# An antibody Fv against an HMA domain-containing protein

The starting design was an antibody Fv whose heavy and light chain loops lay across the helices and adjoining loops of its target, an HMA domain-containing protein. None of these binders was made or assayed; all structures and outcomes were computed.

Target sequence: MQVQVEGMSCGHCVKAVTRAIIERDPNAKVNVDLGAGSVDVQSGLSAAEVSAAITEAGYTVRGTQT

Starting design: VH: EVQLLESGGGLVQPGGSLRLSCAASGFTFSDDDMSWVRQAPGKGLEWVSSINDGGSRTYYADSVKGRFTISRDNSKNTLYLQMNSLRAEDTAVYYCARDAFYDPDNPKYEGVWGQGTTVTVSS VL: QAVLTQPASLSASPGASASLTCTLRSGINVGFYIIYWYQQKPGSPPQYLLRYHSDSHKQQGSGVPSRFSGSKDASANAGILLISGLQSEDEADYYCMIFRYLREVFGGGTKLTVL

A model of the two together, with the target as the first chain:
């Protein structure tokens, strides 16, 4: 799935988003594109679960695409 | 050789303020997320606050939100907790901790706890 | 509704096994969480024991004896800390913890008595 995310401005944001997902699914593969403001997630988590994890980490989710 | 040393605890009246400090040594402090965890007398562990490695993201338990502020100074290897509007229920030992997060690139990584500093809020 | 529930106390005999449970609230699936375990002896800070997500994602803390192990009971929605070959020094308080959206959530702790 791909998630559009606002508020990601630096490498600390990449680490924070990645950690929020990996703590829920250590098998997940997470790719953050800071320039596009997008997060590509391969996980057993649902889109709602991934969006909640990113929001609780302090970032705004604008949409998801499966 | 990783060491965390808390200071700044003491006796304070309700409504008062304290600032806790945690001096870190034996690791690259700026690489790690940090937290405060407290334990009231005879009670369990309660997470209070966390801060990411750069200080750009902070998280708080609902019980302290708006009263406590976590911060860090990476140039001094020091973590802080500013506690305002203190209440009797804030009485606890406060532990500084390096987060015990899972890191698949460093599977032996584990968290470290300080010895704690005691805060007593009493009339 | 507590996020993590632990029994307040548990007793077991020396040489026996103790199975300490950490039950997640209904609606929070244990299968999606790494369960962290800590031991605390009187007058001391907590000490990290181990973490368990699955057999492929687990880690024993430095110096923690192999008689401590983690598992999960999916039907009970619980993390399990198993202590086999109980020794008197295993008498302590035991806490489970999960990260939920980068926040640390602790269980209430279990006092293990070895008698």
């Amino acid at each position: 799935m791909q998630v559009q995310v606002e508020g990601m401005s630096c490498g600390h944001c990449v680490k924070a988003v990645t950690r929020a997902i990996i703590e829920r699914d250590p098998n997940a593969k997470v790719n953050v594109d800071l320039g596009a403001g997008s997060v590509d997630v391969q996980s057993g988590l649902s889109a709602a679960e991934v969006s909640a994890a990113i929001t609780e980490a302090g970032y705004t989710v604008r949409g998801t695409q499966t | 050789e990783v060491q965390l040393l808390e200071s700044g605890g003491g006796l304070v009246q309700p409504g008062g303020s304290l600032r806790l400090s945690c001096a870190a040594s034996g690791f690259t402090f700026s690489d790690d997320d940090m937290s405060w965890v407290r334990q009231a007398p005879g009670k369990g562990l309660e997470w209070v606050s966390s801060i990411n490695d750069g200080g750009s993201r902070t998280y708080y338990a609902d019980s302290v939100k708006g009263r406590f502020t976590i911060s860090r100074d990476n140039s001094k290897n020091t973590l802080y907790l500013q506690m305002n509007s203190l209440r009797a229920e804030d009485t606890a030992v406060y532990y500084c901790a390096r987060d015990a997060f899972y890191d698949p690139d460093n599977p032996k990584y584990e968290g470290v706890w300080g010895q704690g500093t005691t805060v007593t809020v009493s009339s | 509704q507590a996020v993590l529930t632990q029994p307040a106390s548990l007793s077991a005999s020396p040489g026996a096994s103790a199975s300490l449970t950490c039950t997640l609230r209904s609606g929070i699936n244990v299968g999606f969480y790494i369960i962290y375990w800590y031991q605390q002896k009187p007058g001391s800070p907590p000490q990290y024991l181990l973490r368990y997500h699955s057999d492929s994602h687990k880690q024993q803390g430095s110096g923690v004896p192999s008689r401590f192990s983690g598992s999960k009971d999916a039907s009970a929605n619980a993390g399990i800390l198993l202590i086999s070959g109980l020794q008197s020094e295993d008498e302590a308080d035991y806490y489970c913890m999960i990260f939920r959206y980068l926040r640390e959530v602790f269980g209430g702790g279990t006092k293990l008595t070895v008698l």

Numbering is sequential along each chain. Binder residues are labelled heavy or light, and all others belong to the target. The heavy chain met target His12, Lys15 and Arg19, largely through aspartates, while the light chain covered Glu23, Arg24, Pro26 and Glu56. Each variant was built on, and compared with, the best design so far, called the parent sequence.

## Around target Lys15 and Arg19, and the flanking sites

With threonine in place of heavy Asp33 and lysine in place of light Arg103, the modelled complex appeared about as stable as that of the parent sequence, which was retained. The threonine exchanged a salt bridge to target Arg19 for a hydrogen bond and packing. The lysine found no lasting partner, whereas the arginine had bonded to target Glu56. Those salt bridges therefore seemed dispensable here.

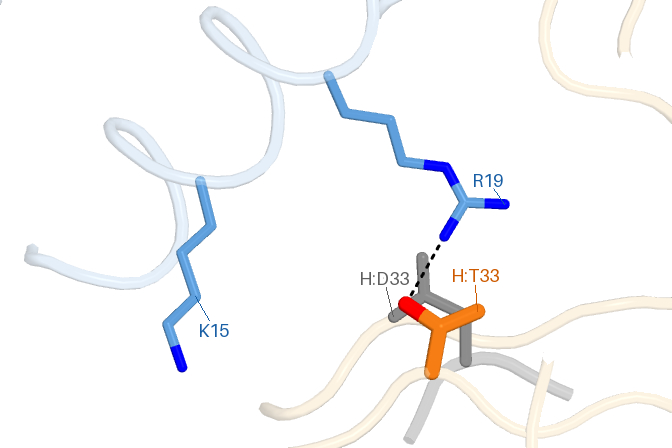
Threonine (orange) in place of heavy Asp33 (gray), with target Lys15 and Arg19 in blue. Here and below, any dashes link polar atoms that lie close in one sampled model; some don't hold up in repeat predictions, and the text doesn't count them.

With glutamate in place of heavy Arg57 and phenylalanine in place of light Leu102, interaction was predicted to be strongly disfavoured. The arginine had hydrogen-bonded to target Tyr59 and the backbone of Gly7 and Gly58, and the leucine had rested against Arg19, Ala20 and Ala57. The variant could not be placed reliably, so lost hydrogen bonds and crowding by the ring were only possible causes.

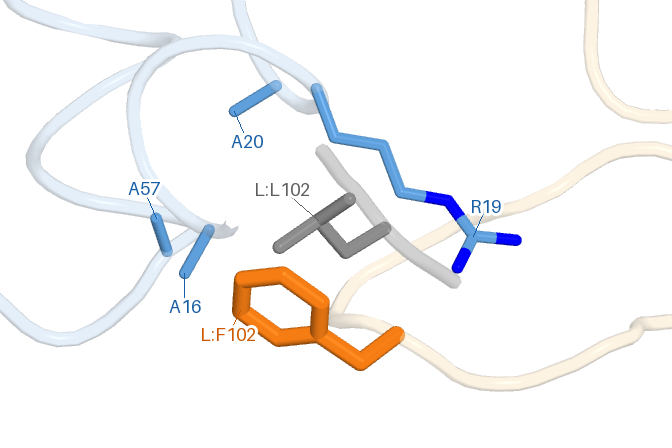
Phenylalanine in place of light Leu102, with target Ala16, Arg19, Ala20 and Ala57.

For predicted binding, asparagine in place of heavy Asp53 was detrimental. The aspartate had hydrogen-bonded to target His12 and formed a salt bridge with Lys15. No dependable pose emerged, but since asparagine keeps the shape while removing the charge, the negative charge probably mattered.

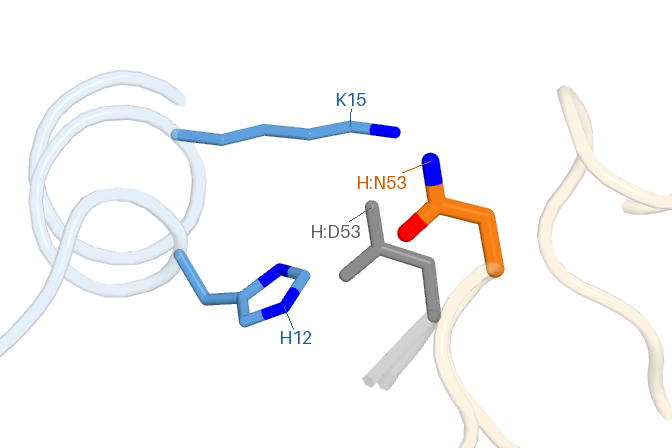
Asparagine in place of heavy Asp53, with target His12 and Lys15.

When the binder took on tryptophan in place of heavy Asn52 and arginine in place of light Phe32, predicted binding improved. The asparagine had only grazed target His12, whereas the broad indole lay against His12, Lys15 and Ala16. The arginine preserved the phenylalanine's contact with target Leu45, leaned on Arg24 and added a salt bridge to Glu49. Either mutation could have supplied the gain, and both entered the parent sequence.

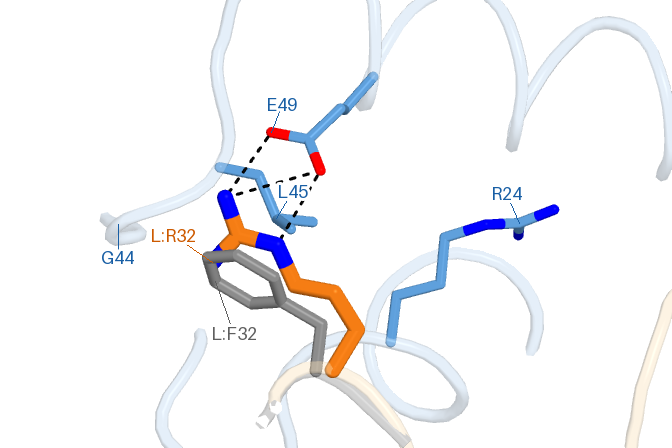
Arginine in place of light Phe32, with target Arg24, Gly44, Leu45 and Glu49.

## The third heavy chain loop

Carrying tryptophan in place of heavy Pro104, the modelled complex appeared far less stable than the parent. The proline had just reached target Ile22, and the variant gave no trustworthy pose. The indole may have been too large, or the loop may have depended on proline's restricted backbone.

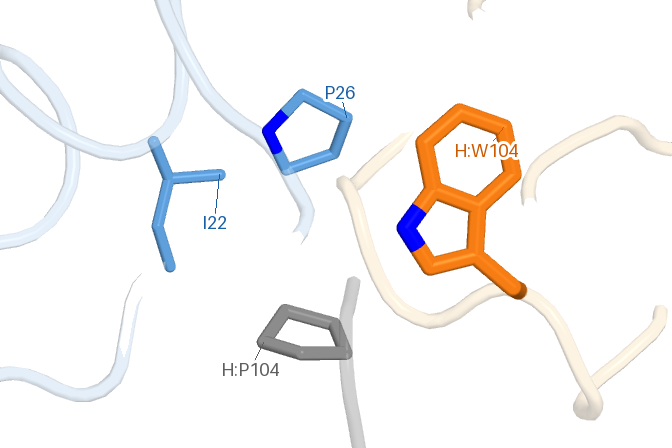
Tryptophan in place of heavy Pro104, laid onto the earlier design's pose, with target Ile22 and Pro26.

With tryptophan in place of heavy Asp99, interaction was predicted to be favoured, and the mutation joined the parent sequence. A salt bridge to target Arg19 gave way to packing against the same residue. Aromatic rings associate well with arginine's flat, charged end, and with heavy Asp33 available as a countercharge, a ring may have offered more than another acid.

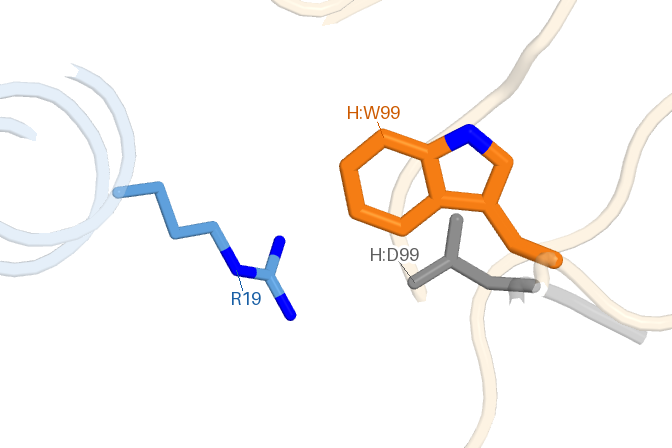
Tryptophan in place of heavy Asp99, with target Arg19.

## The light chain loops and their heavy chain partners

For predicted binding, valine in place of heavy Asp53 together with phenylalanine in place of light His57 was severely detrimental. The aspartate had paired with target Lys15, while the histidine had lain against Pro26 and hydrogen-bonded to Asn27. No reliable pose was obtained, but neither nonpolar side chain could have supplied those polar bonds. The outcome was consistent with a need for charge at heavy position 53.

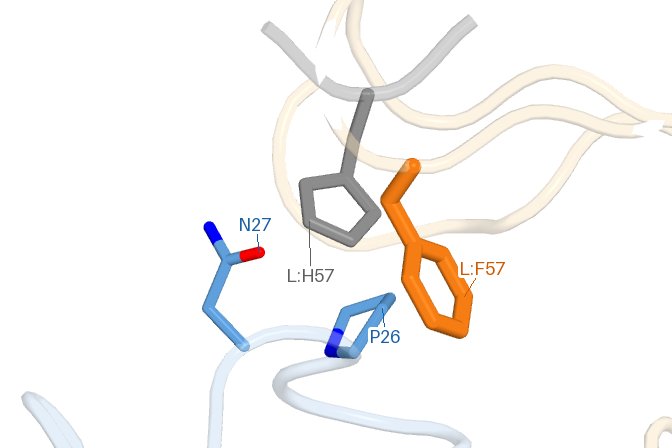
Phenylalanine in place of light His57, with target Pro26 and Asn27.

Giving the binder arginine in place of light Tyr101 and valine in place of light Leu102 brought a large loss of predicted binding. The arginine still lay against target Glu56, but the shorter valine touched Ala57 instead of Arg19, and both positions lost backbone hydrogen bonds to Glu23. Heavy Asp33 and heavy Trp52 also parted from target Lys15, suggesting a wider shift in the fit.

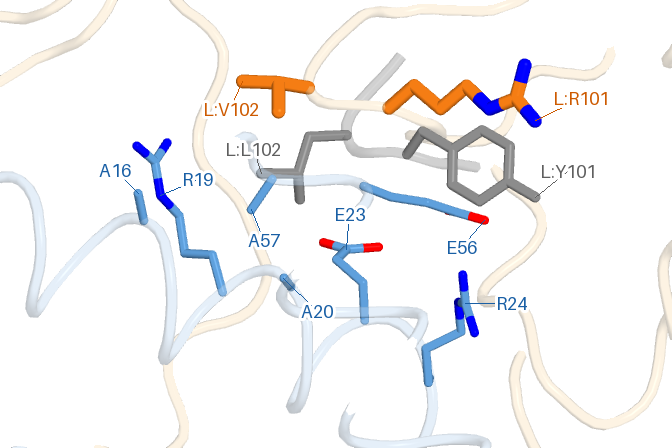
Arginine in place of light Tyr101 and valine in place of light Leu102, with target residues including Arg19, Glu23, Glu56 and Ala57.

Carrying arginine in place of light Tyr33 and tyrosine in place of light Phe99, the modelled complex appeared more stable, and this variant became the parent sequence. The arginine traded packing against target Glu23 for a salt bridge to Glu56, despite approaching the positively charged Arg24. The new tyrosine stayed against Glu23, and light Ile34 and light His53 gained hydrogen bonds to the target backbone. These additions may have outweighed the repulsion, though neither mutation was examined alone.

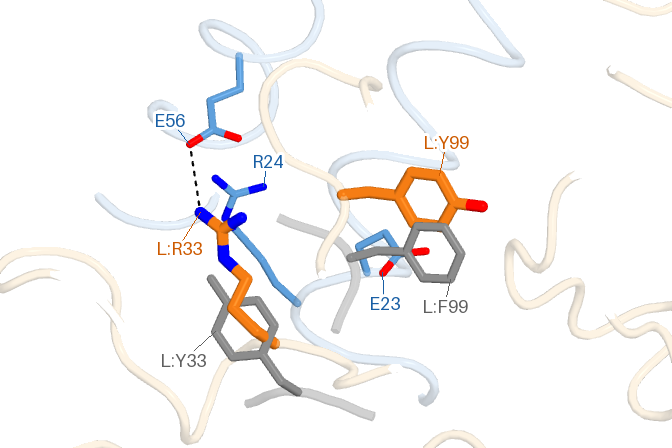
Arginine in place of light Tyr33 and tyrosine in place of light Phe99, with target Glu23, Arg24 and Glu56.

With tryptophan in place of light Tyr36 and phenylalanine in place of light Tyr101, interaction was predicted to be disfavoured. Light Tyr36 had brushed target Glu23, but the tryptophan made no consistent contact. The phenylalanine kept the packing against Glu56 without the backbone hydrogen bond. Light Ile34 also lost its backbone bond to Glu23, so the loops may have settled differently.

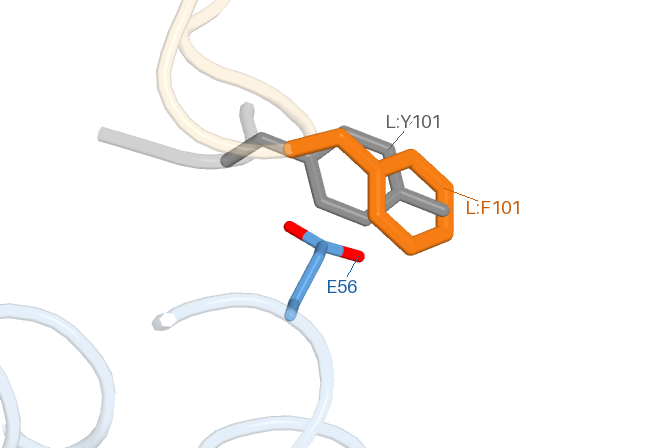
Phenylalanine in place of light Tyr101, with target Glu56.

## Target Glu23 and the surfaces on either side

For predicted binding, tyrosine in place of heavy Phe101 combined with histidine in place of light Tyr36 was detrimental. The phenylalanine had spanned target Arg19 and Glu23, but its replacement met only Arg19, and the histidine lost the faint contact with Glu23. Poorer coverage of Glu23 was a plausible cause, although heavy chain contacts with Lys15 also changed.

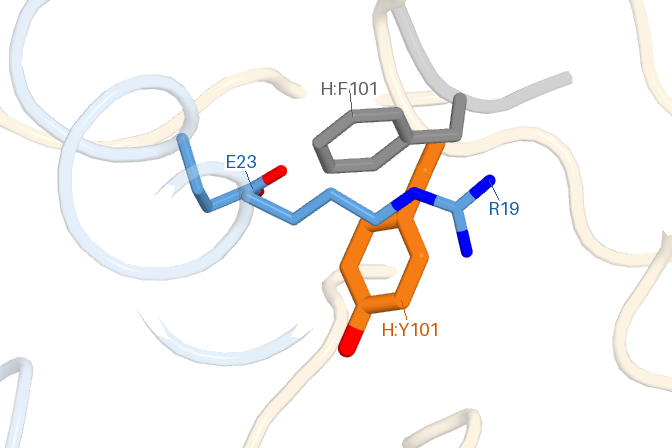
Tyrosine in place of heavy Phe101, with target Arg19 and Glu23.

When the binder took on methionine in place of heavy Trp52 and phenylalanine in place of light Ile34, predicted binding was essentially unchanged, and the parent sequence stood. Methionine still covered target His12 and Lys15, though not Ala16. Phenylalanine retained packing against Glu23 and Pro26 but lost the backbone hydrogen bond. Both sites seemed to accept another sizeable hydrophobic residue, unless opposing effects had cancelled.

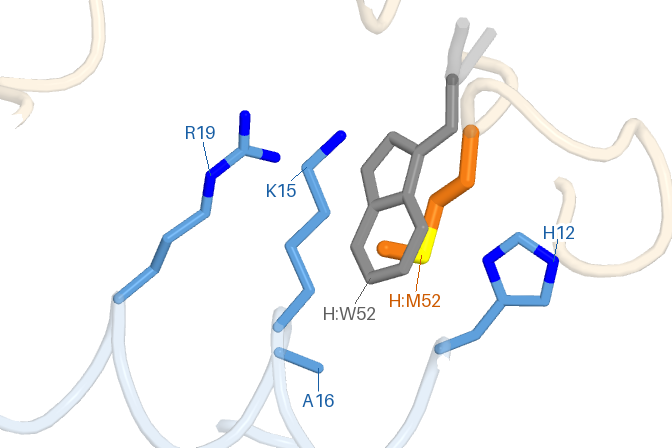
Methionine in place of heavy Trp52, with target His12, Lys15, Ala16 and Arg19.

Carrying asparagine in place of light His57 and arginine in place of light Tyr101, the modelled complex appeared about as stable as the parent, and neither mutation was kept. Asparagine preserved the hydrogen bond to target Asn27 but gave up packing there and at Pro26. The arginine formed a salt bridge to Glu56, while light Arg33 switched from Glu56 to Glu23. This tolerance cast suspicion on the valine that had earlier accompanied the same arginine, although the parent sequences differed.

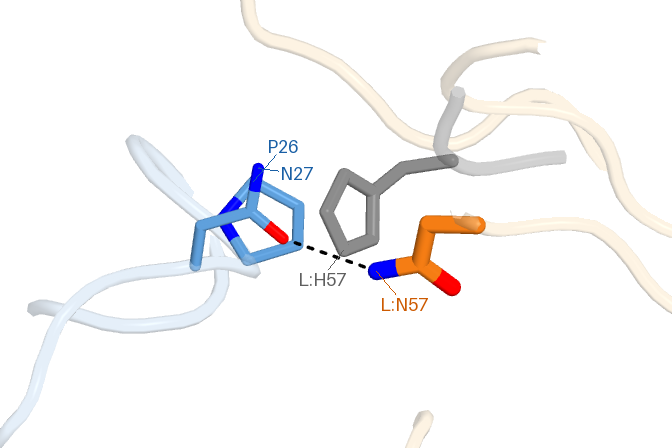
Asparagine in place of light His57, with target Pro26 and Asn27.

With arginine in place of light Tyr36 and glutamine in place of light His53, interaction was predicted to be heavily disfavoured. The tyrosine had only skimmed target Glu23, while the histidine had rested on Pro26 and bonded to the backbone of Arg24. The variant's placement was too uncertain for its contacts to explain the result.

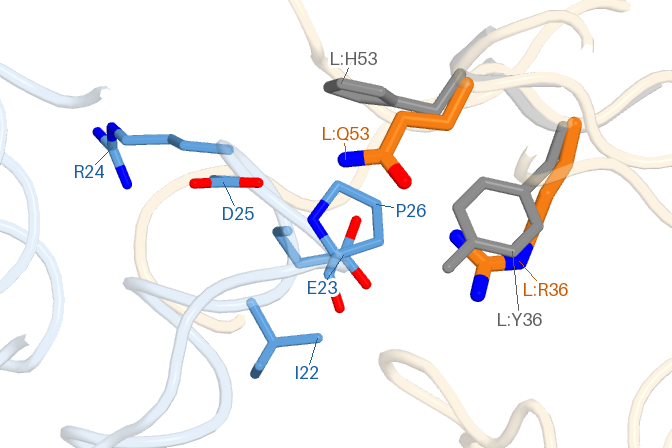
Arginine in place of light Tyr36 and glutamine in place of light His53, laid onto the earlier design's pose, with target Ile22 through Pro26.

For predicted binding, histidine in place of light Tyr99 together with aspartate in place of light Leu102 was detrimental. The smaller ring scarcely reached target Glu23, against which the tyrosine had packed. The aspartate held none of the leucine's contacts with Ala16, Arg19, Ala20 and Ala57. A carboxylate probably suited this alanine-rich patch poorly, even with Arg19 nearby.

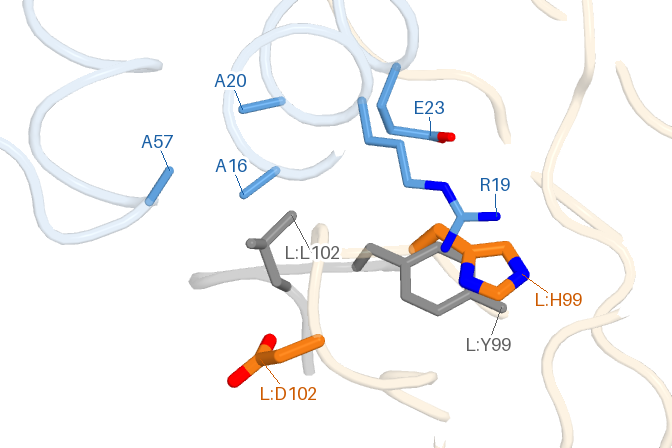
Histidine in place of light Tyr99 and aspartate in place of light Leu102, with target Ala16, Arg19, Ala20, Glu23 and Ala57.

## The interface as a whole

The best design carried heavy Trp52 and Trp99 with light Arg32, Arg33 and Tyr99. It was predicted to bind far better than the starting design, and its interface was modelled with moderate confidence.

Final design: VH: EVQLLESGGGLVQPGGSLRLSCAASGFTFSDDDMSWVRQAPGKGLEWVSSIWDGGSRTYYADSVKGRFTISRDNSKNTLYLQMNSLRAEDTAVYYCARWAFYDPDNPKYEGVWGQGTTVTVSS VL: QAVLTQPASLSASPGASASLTCTLRSGINVGRRIIYWYQQKPGSPPQYLLRYHSDSHKQQGSGVPSRFSGSKDASANAGILLISGLQSEDEADYYCMIYRYLREVFGGGTKLTVL

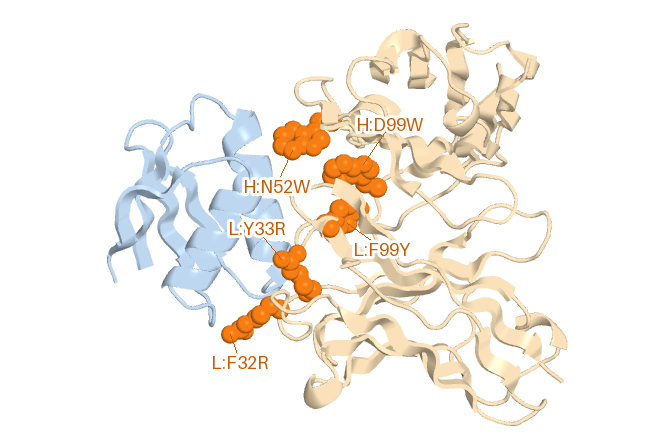
The final complex, with the target pale blue, the binder pale orange and side chains that differ from the start as orange spheres.

Along target His12, Lys15 and Arg19, the predictions favoured acidic and large hydrophobic side chains together. The clearest evidence, from single mutations, supported aspartate at heavy 53 and tryptophan at heavy 99. Paired mutations suggested tryptophan or methionine at heavy 52, arginines at light 32 and 33 facing target Glu49 and Glu56, and tyrosine at light 99 with phenylalanine at heavy 101 against target Glu23. They also pointed to leucine at light 102 over the target's alanines, and a hydrogen-bonding residue at light 57 beside target Asn27.

The predictions argued against neutralizing heavy Asp53 or putting tryptophan in place of heavy Pro104. Every variant that replaced heavy Arg57, light Tyr36, light His53 or light Leu102 also fared worse, so these appeared best left alone, although each was changed only alongside another mutation.